# Mutating a minibinder against a Dielma fastidiosa phosphoesterase

This site on a phosphoesterase from Dielma fastidiosa mixes an exposed β-strand edge with nonpolar patches and charges of both signs. A binder must replace the water around the backbone and cover the nonpolar surface while accommodating those charges. Structures and outcomes alike are in silico predictions from a model of the interface, not measurements.

Target sequence, possibly a single domain: MKILVMSDSHGKNKVMDKVIEAHQNHVDLMLHCGDIETPEDIYPQLITVRGNNDYYYDYPEAKIIKAEQHRILLIHGNQSYYGNRLQFLAKKALENTCDIVCYGHTHVASLDEVSGITLLNPGSLWHSRDGRNPSYAMLTLADERIHVEFNFL

Starting 69-residue minibinder: RYRSARLAKGVRVAYPADRSGSDTPFVYFFIPPPDADPDSRGDLVEFEVKKVQLTRAELEALLEEAARQ

The two are predicted to dock like this:
């Protein structure tokens, strides 16, 4: 199973459209980790959660996606205090029997592991806060294996 | 462009709206758990997603069924 993971596009829909068009025929799912700043009916094919700039829009705070042998927690990550985010997300995943978290908010592409939980931030489609180019990720699930590839624009 | 429609048992479908492109569009089904309350609202939503390739005729039949809900 192949999953396109995007986040923090902040209304830069032309950029996001190019990424979707490049991958939509080769992936099974498309996730957006929040701060999409666009109404849900514009991208109903995306699995999207509410970011801190999406208050006006009708997105859930979190989603759980069943993906083969995995359960993915999709959540923006703005709900935690600075410095505790990965532990907060891992605890939330354990509470919901998830082994993968896809999150955003920080605008920093990252792959981490806490308490057996894989935590993926695809970075921002708009602006990275660590000096790298904007990014997204491809998540591949093959049997028990979890593979992540980052793509920098 | 994609649009959305609701089917029975809380299933949602996302489908391409325009006629340009493939005669066999990809359609996404968002399937809640069997015991989910279809009227439930919450900040945490669980579902499974299935990507299916349909003909235009199959998609039209699906949407006609959705309209009868």
């Amino acid at each position: 199973m192949k999953i396109l993971v995007m986040s923090d596009s902040h209304g830069k829909n032309k950029v996001m459209d190019k990424v979707i068009e490049a991958h939509q025929n080769h992936v099974d799912l498309m996730l957006h980790c929040g701060d999409i700043e666009t109404p849900e009916d514009i991208y109903p094919q995306l699995i999207t959660v509410r970011g801190n700039n999406d208050y006006y829009y009708d997105y859930p705070e979190a989603k759980i996606i069943k993906a083969e042998q995995h359960r993915i927690l999709l959540i923006h990550g703005n709900q935690s205090y600075y410095g505790n985010r990965l532990q907060f997300l891992a605890k939330k995943a354990l509470e919901n029997t998830c082994d993968i978290v896809c999150y955003g908010h920080t605008h920093v592409a990252s792959l981490d592991e806490v308490s057996g939980i894989t935590l993926l931030n695809p970075g921002s489609l708009w602006h990275s806060r660590d000096g790298r180019n904007p990014s997204y990720a491809m998540l591949t699930l093959a049997d028990e294996r979890i593979h992540v590839e980052f793509n920098f624009l | 462009r994609y649009r959305s429609a609701r089917l029975a048992k809380g299933v949602r479908v996302a489908y391409p709206a325009d006629r340009s492109g493939s005669d066999t569009p990809f359609v996404y089904f968002f399937i809640p758990p069997p015991d989910a309350d279809p009227d439930s609202r919450g900040d945490l939503v669980e579902f499974e997603v299935k990507k299916v390739q349909l003909t235009r005729a199959e998609l039209e039949a699906l949407l006609e069924e959705a309209a009868r809900q």

The binder's fourth strand and the preceding loop pair with the backbone of target E61, A62, I64 and K66. Its first three strands cover target P44 and Q45. Each trial is compared with the working design, the best so far. Target residues are always labelled as such, and all others are the binder's.

## Trial 1: R12K+V45L+F47Y

R12K+V45L+F47Y comes out behind in the prediction and is discarded. K12 trades a hydrogen bond to the backbone of target P44 for a salt bridge with target E40, while L45 keeps valine's contacts. Y47 retains target K63 and I64 but loses I47, I65 and K66. Nearby, D43 releases target R50 and the E61 backbone. No single mutation can be blamed.

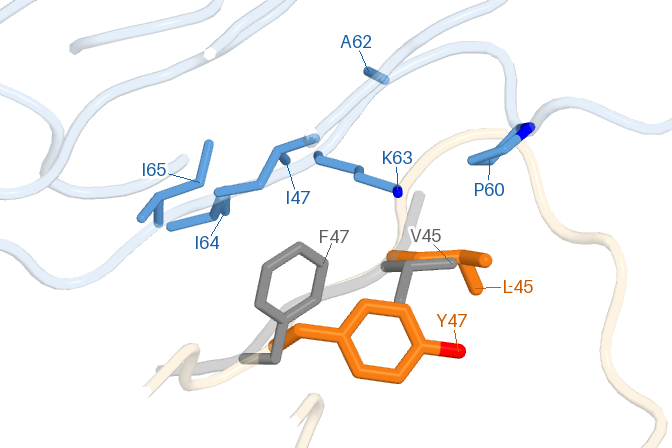
F47Y and V45L with target I47, P60 and A62 to I65, showing old side chains in gray, new ones in orange and target residues in blue. Here and below, any dashes link polar atoms that lie close in one sampled model; some don't hold up in repeat predictions, and the text doesn't count them.

## Trial 2: Y2N+F26M+V45A

For Y2N+F26M+V45A, the predicted effect is strongly negative, and the set is dropped. N2 still lies against target P44 and Q45, and position 26 gives up only a glancing contact. A45 loses both its packing on target P60 and its backbone bond to target A62, and the bridge from D43 to target R50 disappears. Alanine may be too small to support the strand pairing, although its effect is not isolated.

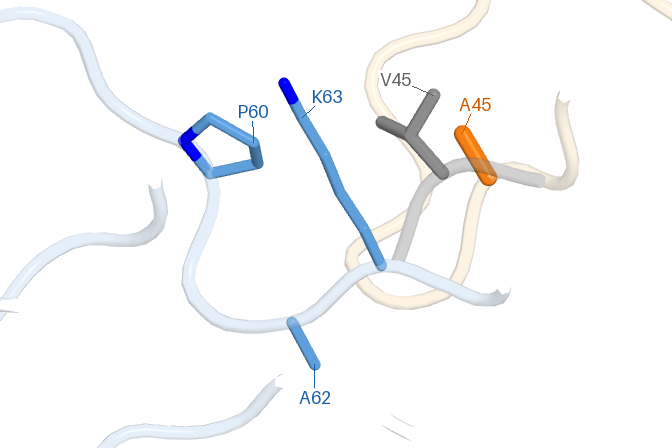
V45A beside target P60, A62 and K63.

## Trial 3: K51F

K51F underperforms in silico, so lysine stays. In the fourth strand, K51 donates hydrogen bonds to the backbone of target Q24 and V27. Phenylalanine still rests on target D28, but its ring has no donor, which probably explains the decline. V49 also loses contact with target I47.

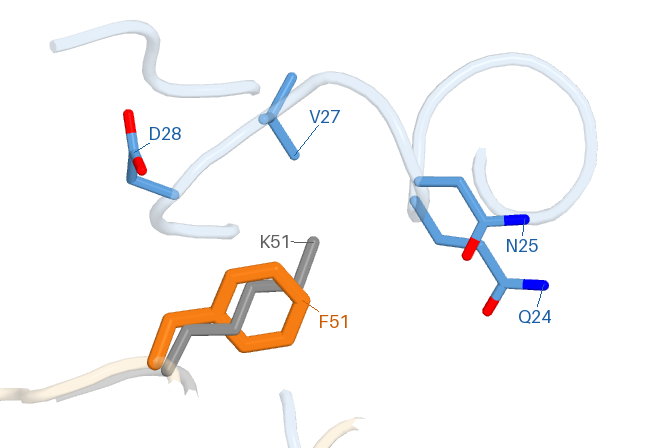
K51F with target Q24, N25, V27 and D28.

## Trial 4: D43E

D43E leaves the prediction about level and is not adopted. The longer loop residue preserves the salt bridge to target R50 and the backbone bonds to target E61 and A62. It exchanges packing on target E61 for another hydrogen bond to that backbone, while staying near the like charge. Either acid appears to fit.

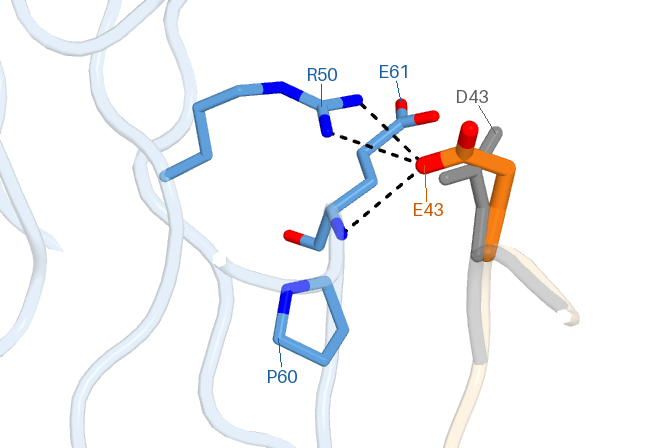
D43E with target R50, P60 and E61.

## Trial 5: R1Q

R1Q makes little predicted difference, and arginine remains. R1 hydrogen-bonds to the backbone of target D41 and packs on target I42, whereas Q1 has no lasting partner. These terminal contacts therefore seem dispensable.

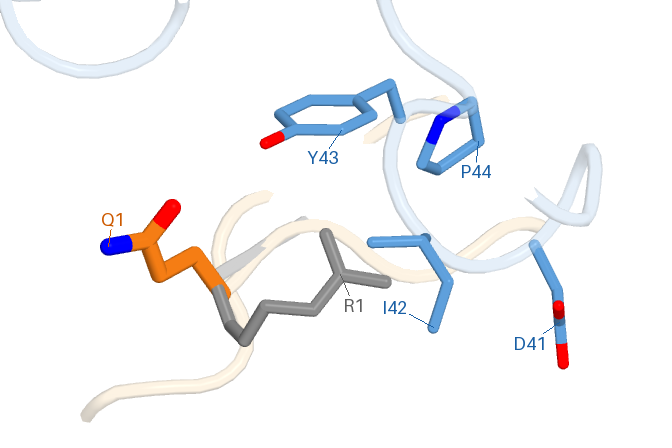
R1Q with target D41, I42, Y43 and P44.

## Trial 6: D43R

D43R falls far behind in the prediction and is rejected. The model finds no reliable binding arrangement, so new contacts cannot be assigned. Since glutamate is tolerated here, a likely cause is the bulky positive group introduced near target R50, where the strand pairing begins.

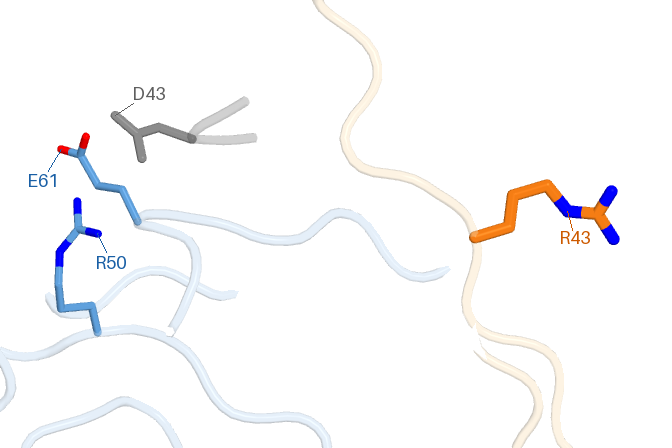
D43R laid onto the earlier design's pose, with target R50 and E61.

## Trial 7: F47E

F47E outperforms the working design in silico and replaces it. In the fourth strand, F47 packs on target I47, K63 and I65. Glutamate keeps the latter two and the backbone bond to target I64, and it adds a salt bridge with target K63.

That charge pair plausibly outweighs several costs: position 47 loses target I47 and K66, F30 also leaves target I47, D43 loses its bridge to target R50 and its packing on target E61, and R12 approaches the like charge of target K63. The neutral tyrosine in trial 1 shares several of these losses but offers no such bridge.

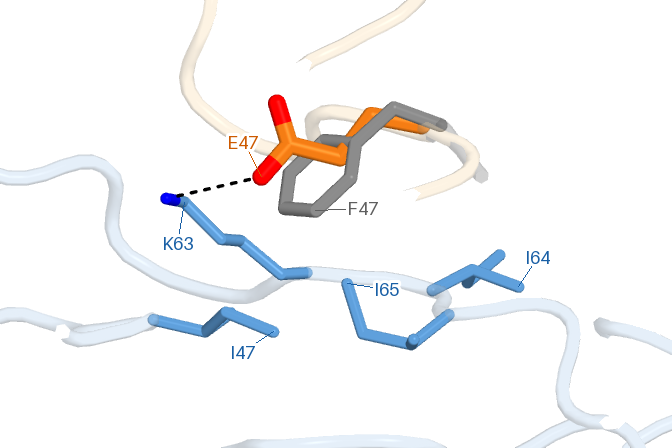
F47E with target I47, K63, I64 and I65.

## Trial 8: R19Y+S22L+G42P

The predicted effect of R19Y+S22L+G42P is positive, and all three join F47E in the working design. Loop positions 19 and 22 have no persistent target contact before or after, and P42, like glycine, only grazes target P60. E47 loses packing on target K63 but keeps the salt bridge. The contacts do not explain the gain. Proline might stiffen the approach to the fourth strand, but it is not tested alone.

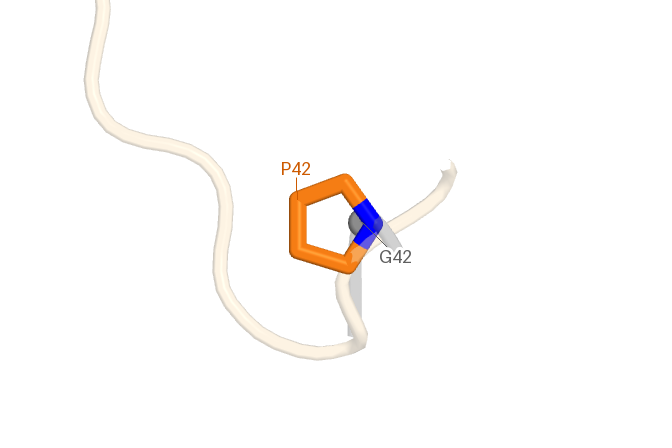
G42P, with no target residue close enough to be drawn.

## Trial 9: Y2R+Y28I+R41K

Y2R+Y28I+R41K comes out behind in the prediction and is set aside. The binder shifts: R2 leaves target P44 and Q45 to brush target V27 and D28, and I28 moves from target Q45 to D28. A14 and F30 also leave the patch. K41 preserves the salt bridge to target D58.

New contacts with target N25, L29 and K63 apparently fail to compensate. Removing both tyrosines may dislodge the sheet, though the mutations' effects cannot be separated.

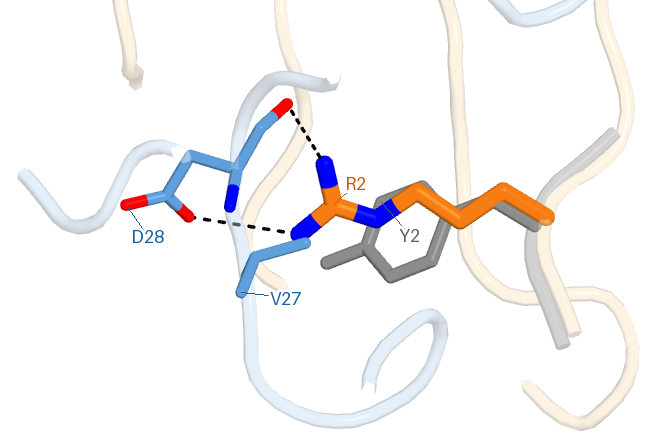
Y2R with target V27 and D28, the old binder laid onto the new pose.

## Trial 10: D35G

D35G is about neutral in silico and is not retained. Neither residue engages the target from this loop, so removing the charge leaves the contacts as they are.

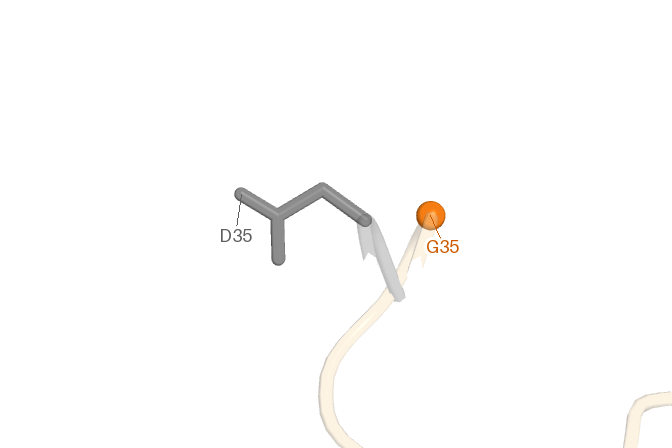
D35G, with no target residue near enough to show.

## Trial 11: S40A

With S40A, the prediction holds roughly steady, and serine stays. Neither loop residue makes a sustained target contact. Neighbouring R41 loses its salt bridge with target D58, suggesting that this pair contributes little.

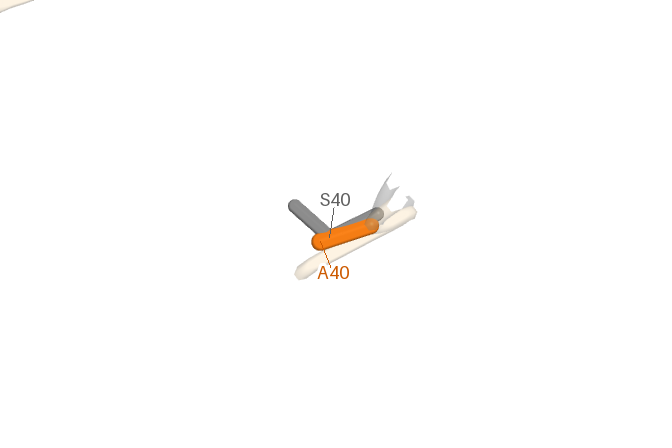
S40A, with no target residue in drawing range.

## Trial 12: V11I

V11I performs about as well in silico as the working design, which is kept. Both β-branched residues suit the second strand, and neither maintains contact with the target.

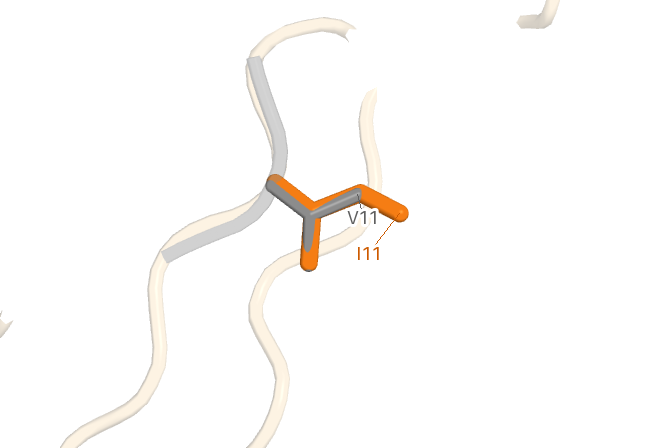
V11I, with no target residue close enough to appear.

## Trial 13: V13I

The predicted effect of V13I is negligible, and it is not carried forward. This second-strand position likewise has no regular target partner. E47 picks up packing on target I65, without evident benefit.

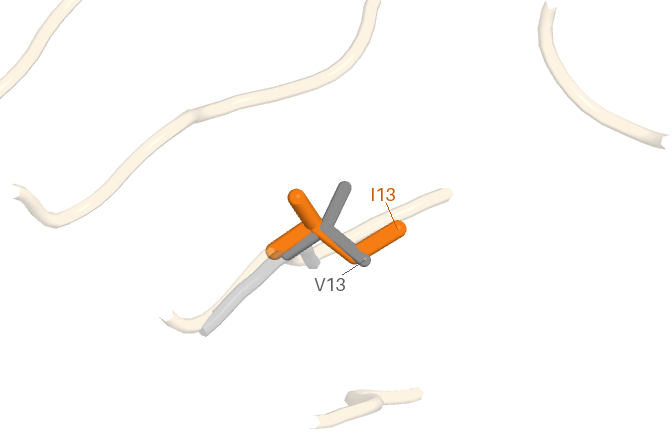
V13I, with no target residue near enough to be drawn.

## Trial 14: Y28S

Y28S underperforms in silico, so tyrosine is retained. From the third strand, Y28 packs on target Q45, which serine seems too short to reach. F30 gains target I47, and E47 gains target I65 and a backbone bond to target K66, but these do not offset the change. Together with trial 9, this suggests that a broad ring suits position 28.

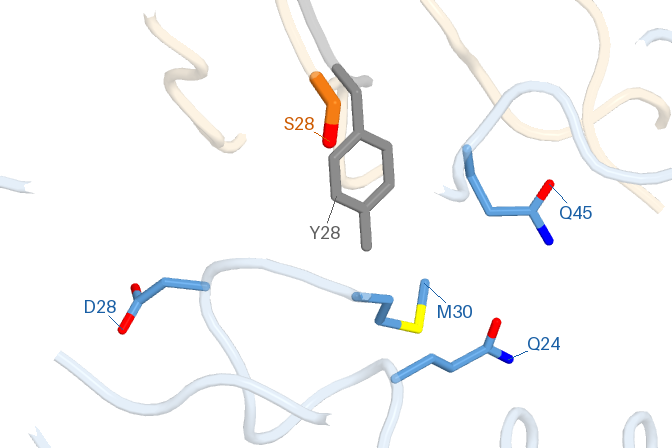
Y28S with target Q24, D28, M30 and Q45.

## Trial 15: V11I+V13I+D35G

V11I+V13I+D35G is roughly level in the prediction and is not adopted. None of these positions gains a target contact, and mutations that are neutral separately remain so together.

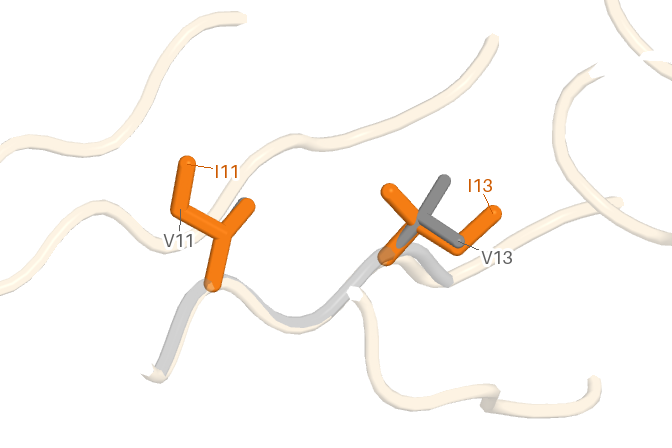
V11I and V13I, with no target residue close enough to show.

## Trial 16: F26Q

F26Q brings no appreciable predicted change, leaving the working design intact. Unlike Y28 on the same strand, neither F26 nor Q26 holds a target contact, which may explain why this ring is replaceable.

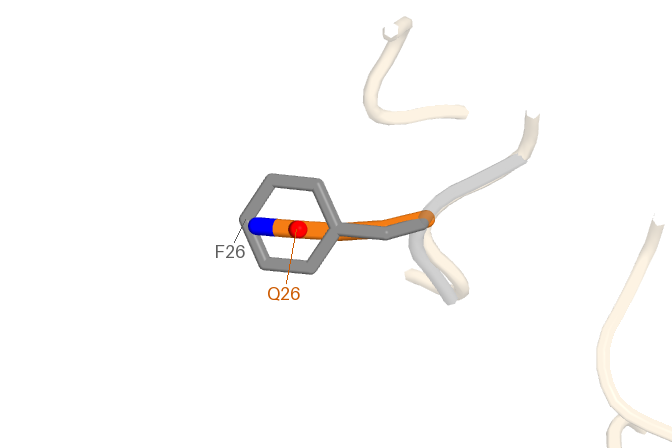
F26Q, with no target residue within drawing range.

## Trial 17: F30Y+L44S+V49W

F30Y+L44S+V49W underperforms severely in silico and is discarded. No dependable placement of the binder emerges. In the working design, F30 packs on target Q45, L44 on target A62, K63 and I64, and V49 on target L29 and I47. Serine may strip away nonpolar cover and tryptophan may crowd its site, but the individual effects are unresolved.

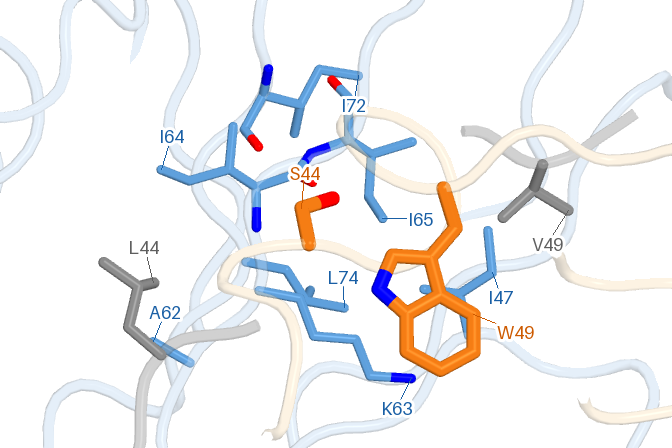
L44S and V49W laid onto the earlier design's pose, with target I47, A62 to I65, I72 and L74.

## The resulting design

The best design overall carries R19Y+S22L+G42P+F47E. It comes out far ahead of the start in the prediction, with a confidently modelled interface.

Final sequence: RYRSARLAKGVRVAYPADYSGLDTPFVYFFIPPPDADPDSRPDLVEEEVKKVQLTRAELEALLEEAARQ

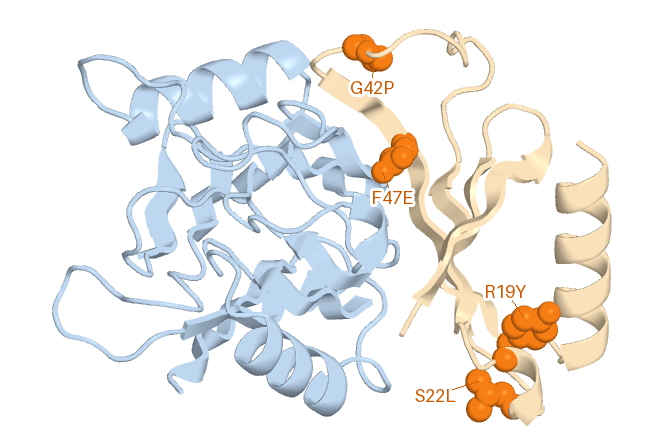
The whole final complex, with the target in pale blue, the binder in pale orange and side chains that differ from the start as orange spheres.

## What the target wants from a binder

The predictions favor a binder that pairs its backbone with target E61, A62 and I64 through positions 43, 45 and 47. They prefer glutamate to phenylalanine at 47, opposite target K63, and accept either acid at 43. E46 also bridges target R71, though it is never varied. Position 51 appears to need a donor such as lysine for the backbone of target Q24 and V27.

Moderately sized aliphatic residues at 44, 45 and 49 supply nonpolar packing, although the evidence for them comes from combined mutations. Y2, A14, Y28 and F30 cover the patch at target P44 and Q45, with the clearest case for a large side chain at 28. Y19, L22 and P42 are favored as a set, for reasons the contacts leave open.

The predictions argue against arginine at 43, phenylalanine at 51 and serine at 28, and more tentatively against shrinking 44 or 45 or enlarging 49. The substitutions tried at 1, 11, 13, 26, 35 and 40 have little effect on predicted binding.